Changing a nanobody's interface with acylphosphatase

The target was an acylphosphatase from Bacillales: MVRYHILVTGKVQGVGFRRFTQKQAVNLKIVGWVRNKLDGTVEIEAEGKPQNMNDFITLLWQGPLRAVVDQVQSQPIRGLKGYRRFVIKRNG

The starting binder was a nanobody of 122 residues: QVQLQESGGGLVQAGGSLRLSCAASGRISSNATMGWFRQAPGKEREFVAAVNMSDGRTYNADSVKGRFTISRDNAKNTVSLQMNSLKPEDTAVYYCAAFFIDDETGTLKEYWGQGTQVTVSS

Structure prediction before any mutation:
């Protein structure tokens, strides 16, 4: 199990990105959260097995049909938070 | 450093087939995800297909489902894209990409190839 903080930049708000992210996370047994940021980015915290995390990040580069993904920035986080599901969080 | 080398691009008539290949040089994680993106002139880059190198799970864009098949060869760190029933709208530069966690740093690494041109004439 690995834990990552992820920022997605581009045309990523108002295009169904958070719902797309939650769907992919459930399919890949990724737990954590996703939210829109005031600066126009999508912020994610994700925990999962390394091989599933790689697939999850790849699918973030795809995004939903209307999205344009310019960058996916990820940083490892030491230790697990122990999330139980993947939720859409309030905007920050 | 990892380098990705695409091959197999070219000119083909609509309805035809091509097979793209991408070989990774250097060390990649056995759990890497490898795949293909494409970009046509004046358009934004789009996802085409990907495969998990450890378990063989595949992902396909809706626009290519049923026509394109991605496959892997773990022994050669190679992915291939069989493209059947090609249409003029499949004309693009096709880029290989690889994503994996660096075992030493824990950082997610991303690598992109230089691209190979696919041109589908009507």
């Amino acid at each position: 199990m690995v834990r990552y903080h992820i920022l997605v930049t581009g045309k990523v708000q108002g295009v169904g990105f958070r719902r797309f992210t939650q769907k992919q996370a459930v399919n890949l047994k990724i737990v954590g959260w996703v939210r829109n940021k005031l600066d126009g980015t999508v912020e994610i915290e994700a925990e999962g097995k390394p091989q599933n995390m790689n697939d999850f990040i790849t699918l973030l580069w795809q995004g939903p049909l209307r999205a344009v993904v310019d960058q996916v920035q990820s940083q490892p986080i030491r230790g697990l938070k122990g999330y139980r599901r993947f939720v859409i969080k309030r905007n920050g | 450093q990892v380098q990705l080398q695409e091959s197999g691009g070219g000119l083909v008539q609509a309805g035809g087939s091509l097979r793209l290949s991408c070989a990774a040089s250097g060390r990649i994680s056995s759990n890497a995800t490898m795949g293909w993106f494409r970009q046509a002139p004046g358009k934004e880059r789009e996802f085409v297909a990907a495969v998990n190198m450890s378990d063989g799970r595949t992902y396909n864009a809706d626009s290519v489902k049923g026509r394109f098949t991605i496959s892997r060869d773990n022994a050669k760190n190679t992915v291939s894209l069989q493209m059947n029933s090609l249409k003029p709208e499949d004309t693009a530069v096709y880029y290989c990409a690889a994503f994996f966690i660096d075992d030493e740093t824990g950082t997610l690494k991303e690598y992109w190839g230089q691209g190979t041109q696919v041109t589908v004439s009507s």

The site centered on a target helix bearing polar Asn54, Asp55 and Thr58 alongside hydrophobic Ile57, Leu59 and Trp61, with Tyr4 on a nearby strand. The nanobody met it with all three binding loops (CDR1, CDR2 and CDR3) and part of its framework. Residues are numbered sequentially along each chain, not by an antibody scheme. Every structure and binding effect described here is a computational prediction, not a measurement. Each candidate was made from the working design, the best so far, and compared with it.

Consider first F100W, in CDR3. It was predicted to hurt binding. The binder's Phe100 had only grazed target Asn54, and the larger tryptophan did no more, so the added bulk found nothing to grip. Binder Thr33 also lost its hydrogen bond to the backbone of target Asp55.

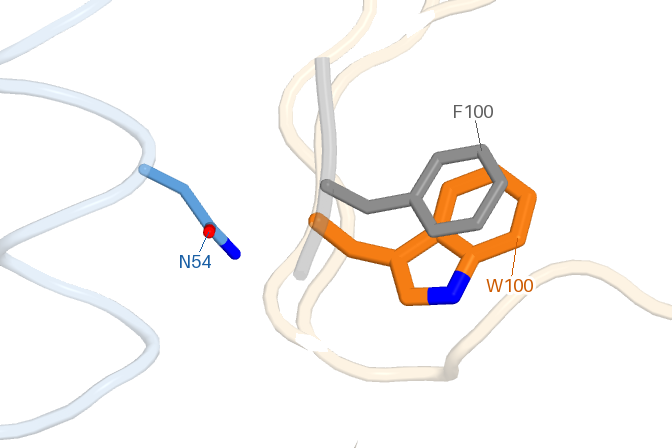
F100W beside target Asn54, with the old side chain gray, the new one orange and target residues blue. Dashes in these pictures mark polar contacts in a single prediction; the description keeps to bonds found in a majority of the models.

N52G, in CDR2, rendered the binder less sticky toward the target in the prediction. Binder Asn52 had hydrogen-bonded to target Asp55 and the backbone of target Gln51, which glycine, having no side chain, hardly reached. Binder Arg57 lost its salt bridge to target Asp55, and the binder's own Asp55 came close to that like charge. The asparagine probably helped organize this polar cluster.

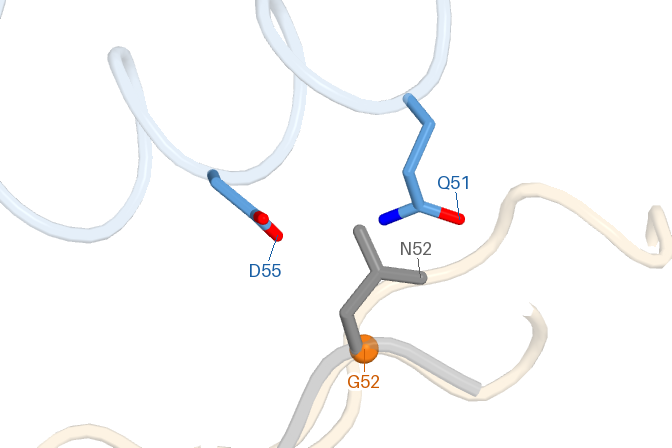
N52G with target Gln51 and Asp55.

The Y59W variant's predicted affinity fell sharply. Binder Tyr59, in CDR2, had hydrogen-bonded to target Asp55 while lying against that residue and Leu59. Tryptophan is aromatic too, but is wider and lacks the hydroxyl. No reliable complex was obtained, so any misfit could only be inferred.

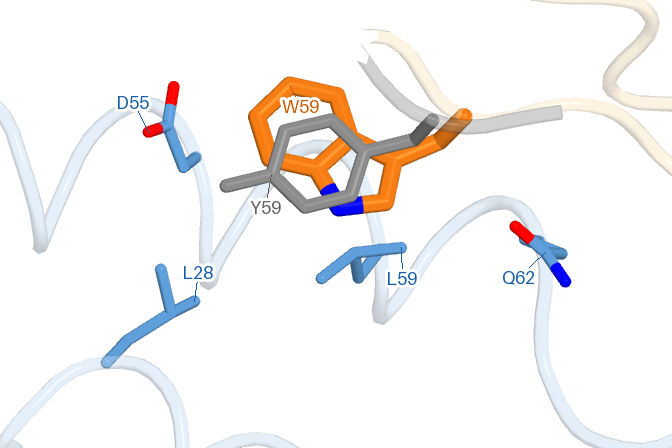
Y59W with target Leu28, Asp55, Leu59 and Gln62.

With Y59I in place, the target was predicted to be engaged far worse than by the working design. Isoleucine kept hydrophobic character but offered neither tyrosine's reach nor a hydrogen-bond donor for target Asp55. Again the placement of the binder was uncertain.

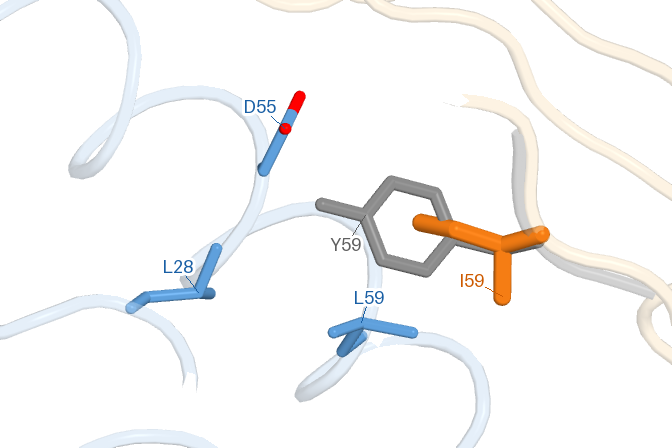
Y59I, laid onto the earlier design's pose, with target Leu28, Asp55 and Leu59.

Introduced into CDR1, N31T produced a gain in predicted binding. Like the asparagine, binder Thr31 rested against target Gln51 and hydrogen-bonded through its backbone to target Asn54. Its hydroxyl added a bond to Asn54, although a compact side chain may simply have fitted this polar spot better. The candidate became the working design.

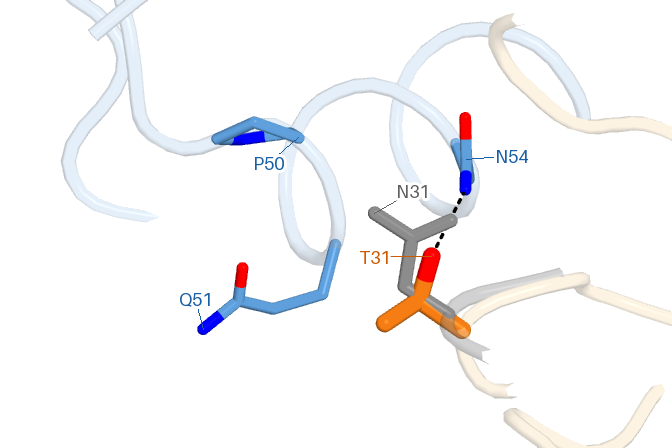
N31T with target Pro50, Gln51 and Asn54.

Judged against that design, T33Q conferred diminished binding in the model. Binder Thr33, in CDR1, had nestled against target Asn54 and Thr58, bonding to both the side chain and backbone of Asp55. Glutamine kept the side-chain bond and the Thr58 contact but lost the rest. Binder Thr31 and Asn52 also gave up hydrogen bonds, and new contacts elsewhere did not compensate. The longer side chain probably fitted poorly so close to the helix.

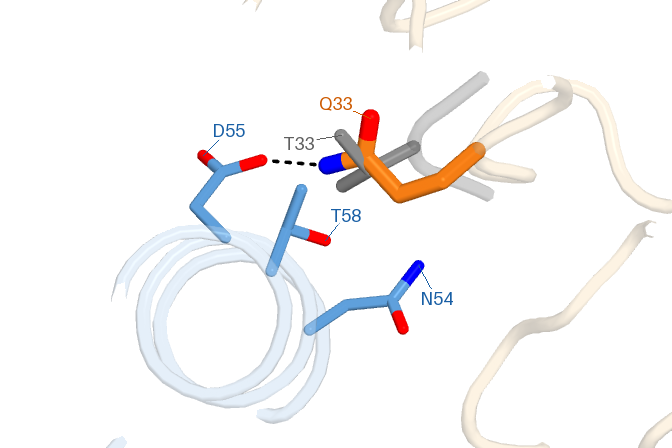
T33Q with target Asn54, Asp55 and Thr58.

Next came L108M, in CDR3. It was predicted to help binding. Binder Leu108 had touched target Ile57 and Ser74; methionine kept Ile57 and exchanged Ser74 for Met53. Its longer, unbranched side chain plausibly reached this hydrophobic surface more easily. Met108 joined Thr31 in the working design.

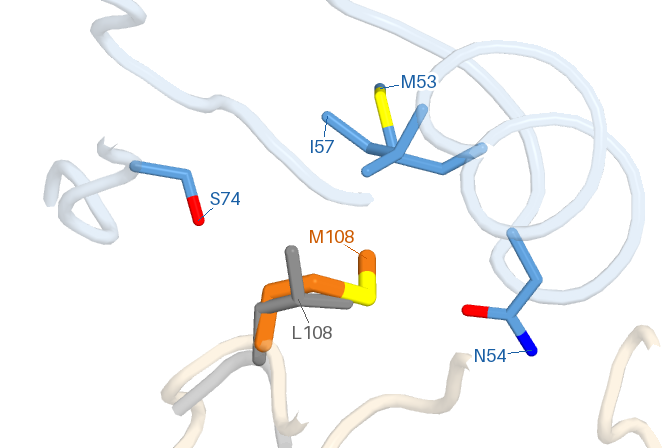
L108M with target Met53, Asn54, Ile57 and Ser74.

Together, T33V, G106D and M108Y made the binder much less sticky in the prediction. Binder Val33 preserved threonine's packing but, lacking a hydroxyl, lost the hydrogen bonds to target Asp55. In CDR3, Asp106 kept glycine's backbone bond to target Tyr4 while adding a charge with no evident partner. Binder Tyr108 left target Met53, lay against Ile57 and Ser74, and hydrogen-bonded to Trp61. The loss could not be assigned to any single change.

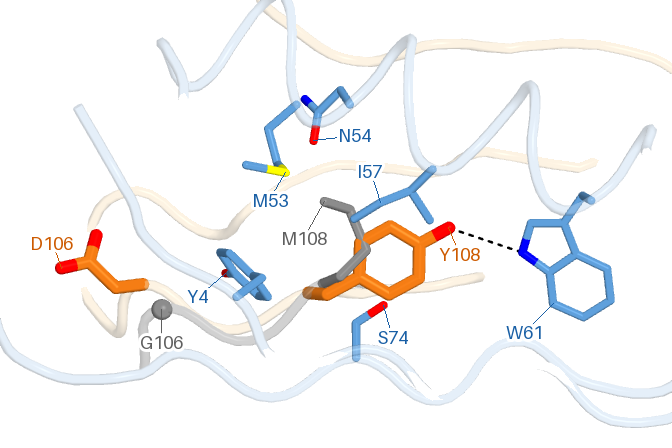
M108Y and G106D with target Tyr4, Met53, Asn54, Ile57, Trp61 and Ser74.

For the candidate combining T33I, M108L and E110A, computed affinity decreased steeply. These changes removed the hydroxyl facing target Asp55, restored the earlier leucine, and shortened the CDR3 glutamate that had lain against target Trp61. No dependable structure emerged to show which mattered most.

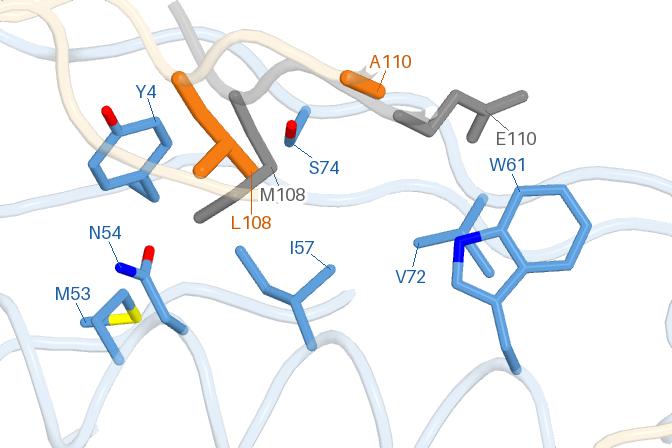
M108L and E110A with target Tyr4, Met53, Asn54, Ile57, Trp61, Val72 and Ser74.

With Y59R in place, modelled engagement of the target was far worse. Arginine might have paired with the negative target Asp55, but it only rested on target Leu59, and tyrosine's hydrogen bond was gone. Binder Thr33 and Asn52 also lost their bonds to the target backbone. An opposite charge apparently could not replace a well-placed ring and hydroxyl.

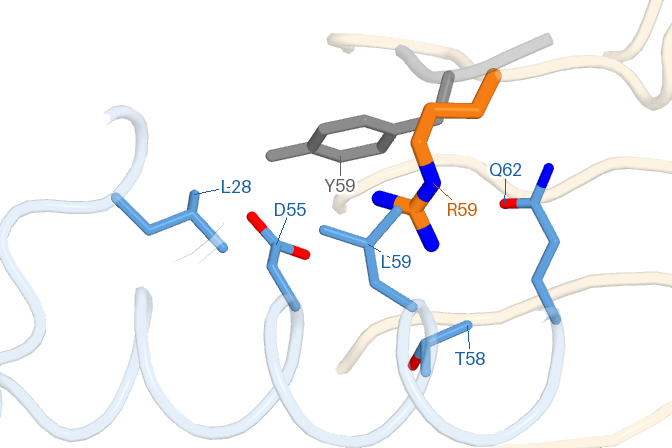
Y59R with target Leu28, Asp55, Thr58, Leu59 and Gln62.

Introduced into the working design, T31S produced essentially no change in predicted binding. Serine kept the contact with target Gln51 and the backbone bond to Asn54, but not threonine's side-chain bond. That bond was therefore unlikely to explain the earlier gain by itself; small size, which serine shares, may have mattered more. Binder Thr31 was retained.

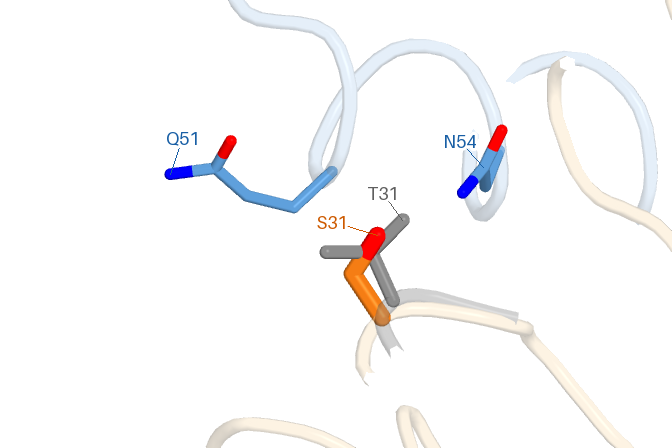
T31S with target Gln51 and Asn54.

Judged against the working design, the CDR3 changes F99W, I101L and M108Y conferred improved predicted binding. Binder Trp99 kept phenylalanine's packing on target Thr58 and Trp61, and its ring NH could now hydrogen-bond to Thr58. Binder Leu101 stayed on target Tyr4 but traded Pro50 and a backbone bond to Asn54 for contact with Met53. Binder Tyr108 left Met53, covered Ile57 and Ser74, and bonded to Trp61.

Elsewhere, binder Thr33 now bonded to target Asn54 and Thr58, and framework Arg45 to the backbone of target Asp70, while binder Thr31 lost some contact. The credit belonged to the set, and all three changes entered the working design.

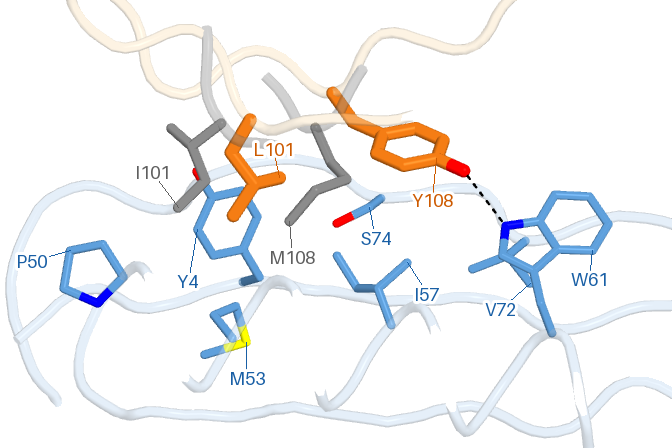
I101L and M108Y with target Tyr4, Pro50, Met53, Ile57, Trp61, Val72 and Ser74.

Now take Y108L. It was predicted to hurt binding severely. Leucine lost tyrosine's packing on target Ile57 and Ser74 and its bond to Trp61, making only a backbone bond to Tyr4. Binder Thr33 also parted from target Thr58. In this setting, tyrosine's reach and hydroxyl appeared important, even though an earlier combination containing it had fared badly.

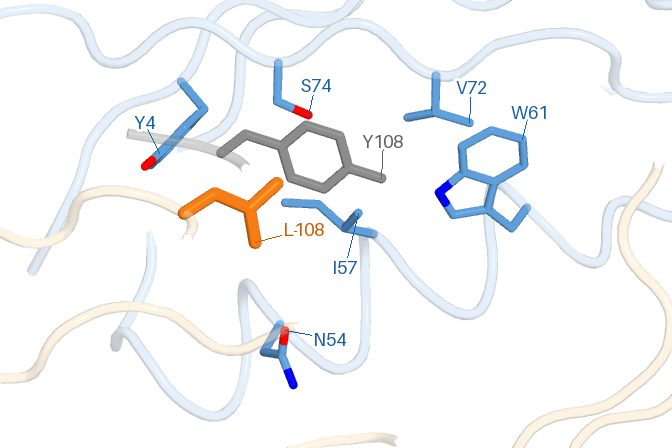
Y108L with target Tyr4, Asn54, Ile57, Trp61, Val72 and Ser74.

The combination of T33N, W99M and E110F left the binder far less sticky in the model. Binder Asn33 bonded to target Asp55, Thr58 and the backbone of Asn54, and Phe110 lay on target Trp61 as glutamate had. Binder Met99, however, lost tryptophan's contact with Trp61 and its bond to Thr58, while Tyr108 lost its hold on Trp61 and Ser74. Disruption around Trp61 was a plausible cause, but the changes were not separated.

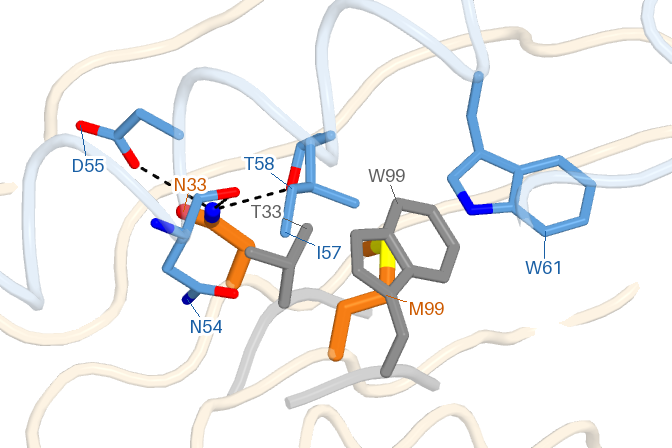
T33N and W99M with target Asn54, Asp55, Ile57, Thr58 and Trp61.

The Y59S variant's expected affinity dropped greatly. Serine has a hydroxyl, but on too short a side chain to take tyrosine's place. The bond to target Asp55 and the packing on Thr58 and Leu59 vanished, leaving a faint contact with Gln62. The two chains' Asp55 residues were no longer close, but that relief was evidently not enough.

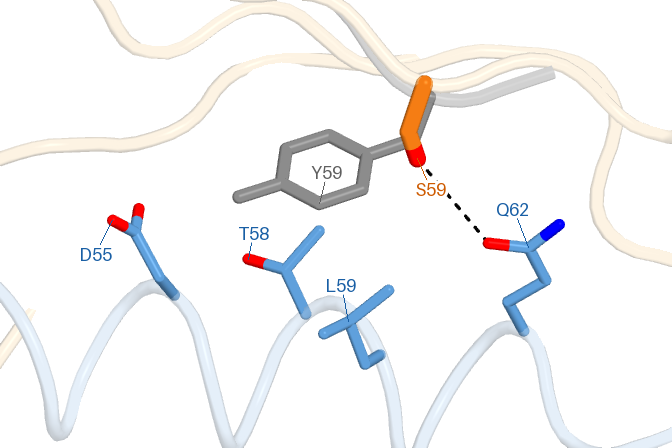
Y59S with target Asp55, Thr58, Leu59 and Gln62.

With L101Y in place, the target was engaged far less well in the prediction. Tyrosine still touched target Tyr4 but lost leucine's contact with Met53, and binder Gly106 lost its backbone bond to Tyr4. Where isoleucine and leucine had both fitted, the rigid ring probably displaced the loop.

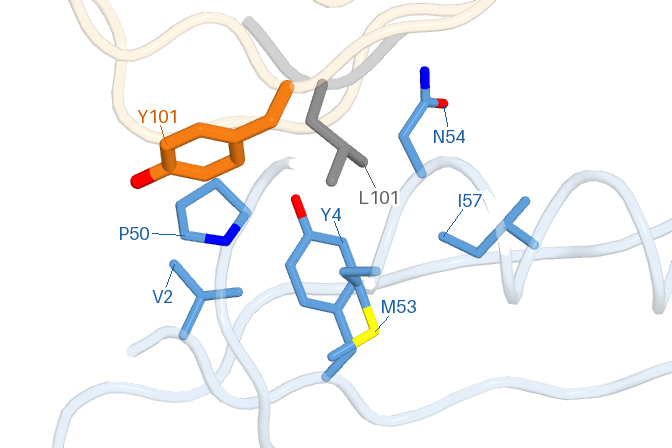
L101Y with target Val2, Tyr4, Pro50, Met53, Asn54 and Ile57.

Introduced into the working design, W99Q produced a large loss in predicted binding. Glutamine can donate a hydrogen bond, but lacks the broad ring that phenylalanine and tryptophan had each laid against target Thr58 and Trp61. The complex could not be modelled with confidence, so this explanation remained an inference.

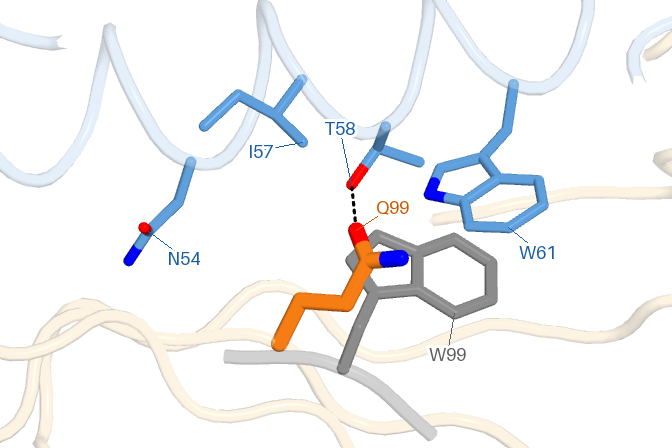
W99Q with target Asn54, Ile57, Thr58 and Trp61.

The best design overall carried N31T, F99W, I101L and L108Y. It was predicted to bind far better than the starting nanobody, with a confidently modelled interface.

Its sequence was: QVQLQESGGGLVQAGGSLRLSCAASGRISSTATMGWFRQAPGKEREFVAAVNMSDGRTYNADSVKGRFTISRDNAKNTVSLQMNSLKPEDTAVYYCAAWFLDDETGTYKEYWGQGTQVTVSS

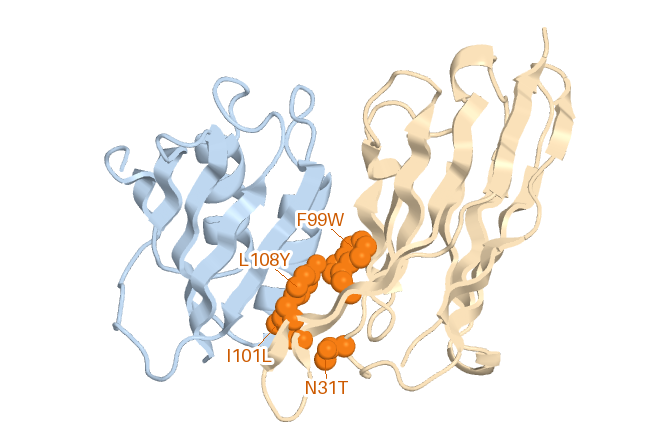
The final complex, with the target pale blue, the binder pale orange and side chains that differ from the start as orange spheres.

The predictions favored a binder that both covered the target helix and met its polar groups. Binder position 59 called for tyrosine, with its ring on target Thr58 and Leu59 and its hydroxyl at Asp55. Position 99 favored an aromatic ring against target Thr58 and Trp61, and position 108 a tyrosine spanning Ile57, Ser74 and Trp61. Position 101 suited a branched aliphatic residue beside target Tyr4 and Met53. Along the polar stretch, the preferred binder residues were threonine or serine at 31, threonine at 33 and asparagine at 52. Binder Phe37, Glu110 and Trp112 also surrounded target Trp61, though none was tested alone.

The same predictions argued against replacing binder Tyr59 with a residue offering only a ring, only a hydroxyl, only hydrophobicity or a positive charge. They also disfavored extra bulk at binder positions 33, 100 and 101, removing the side chain at 52, giving up the ring at 99, and returning to leucine at 108.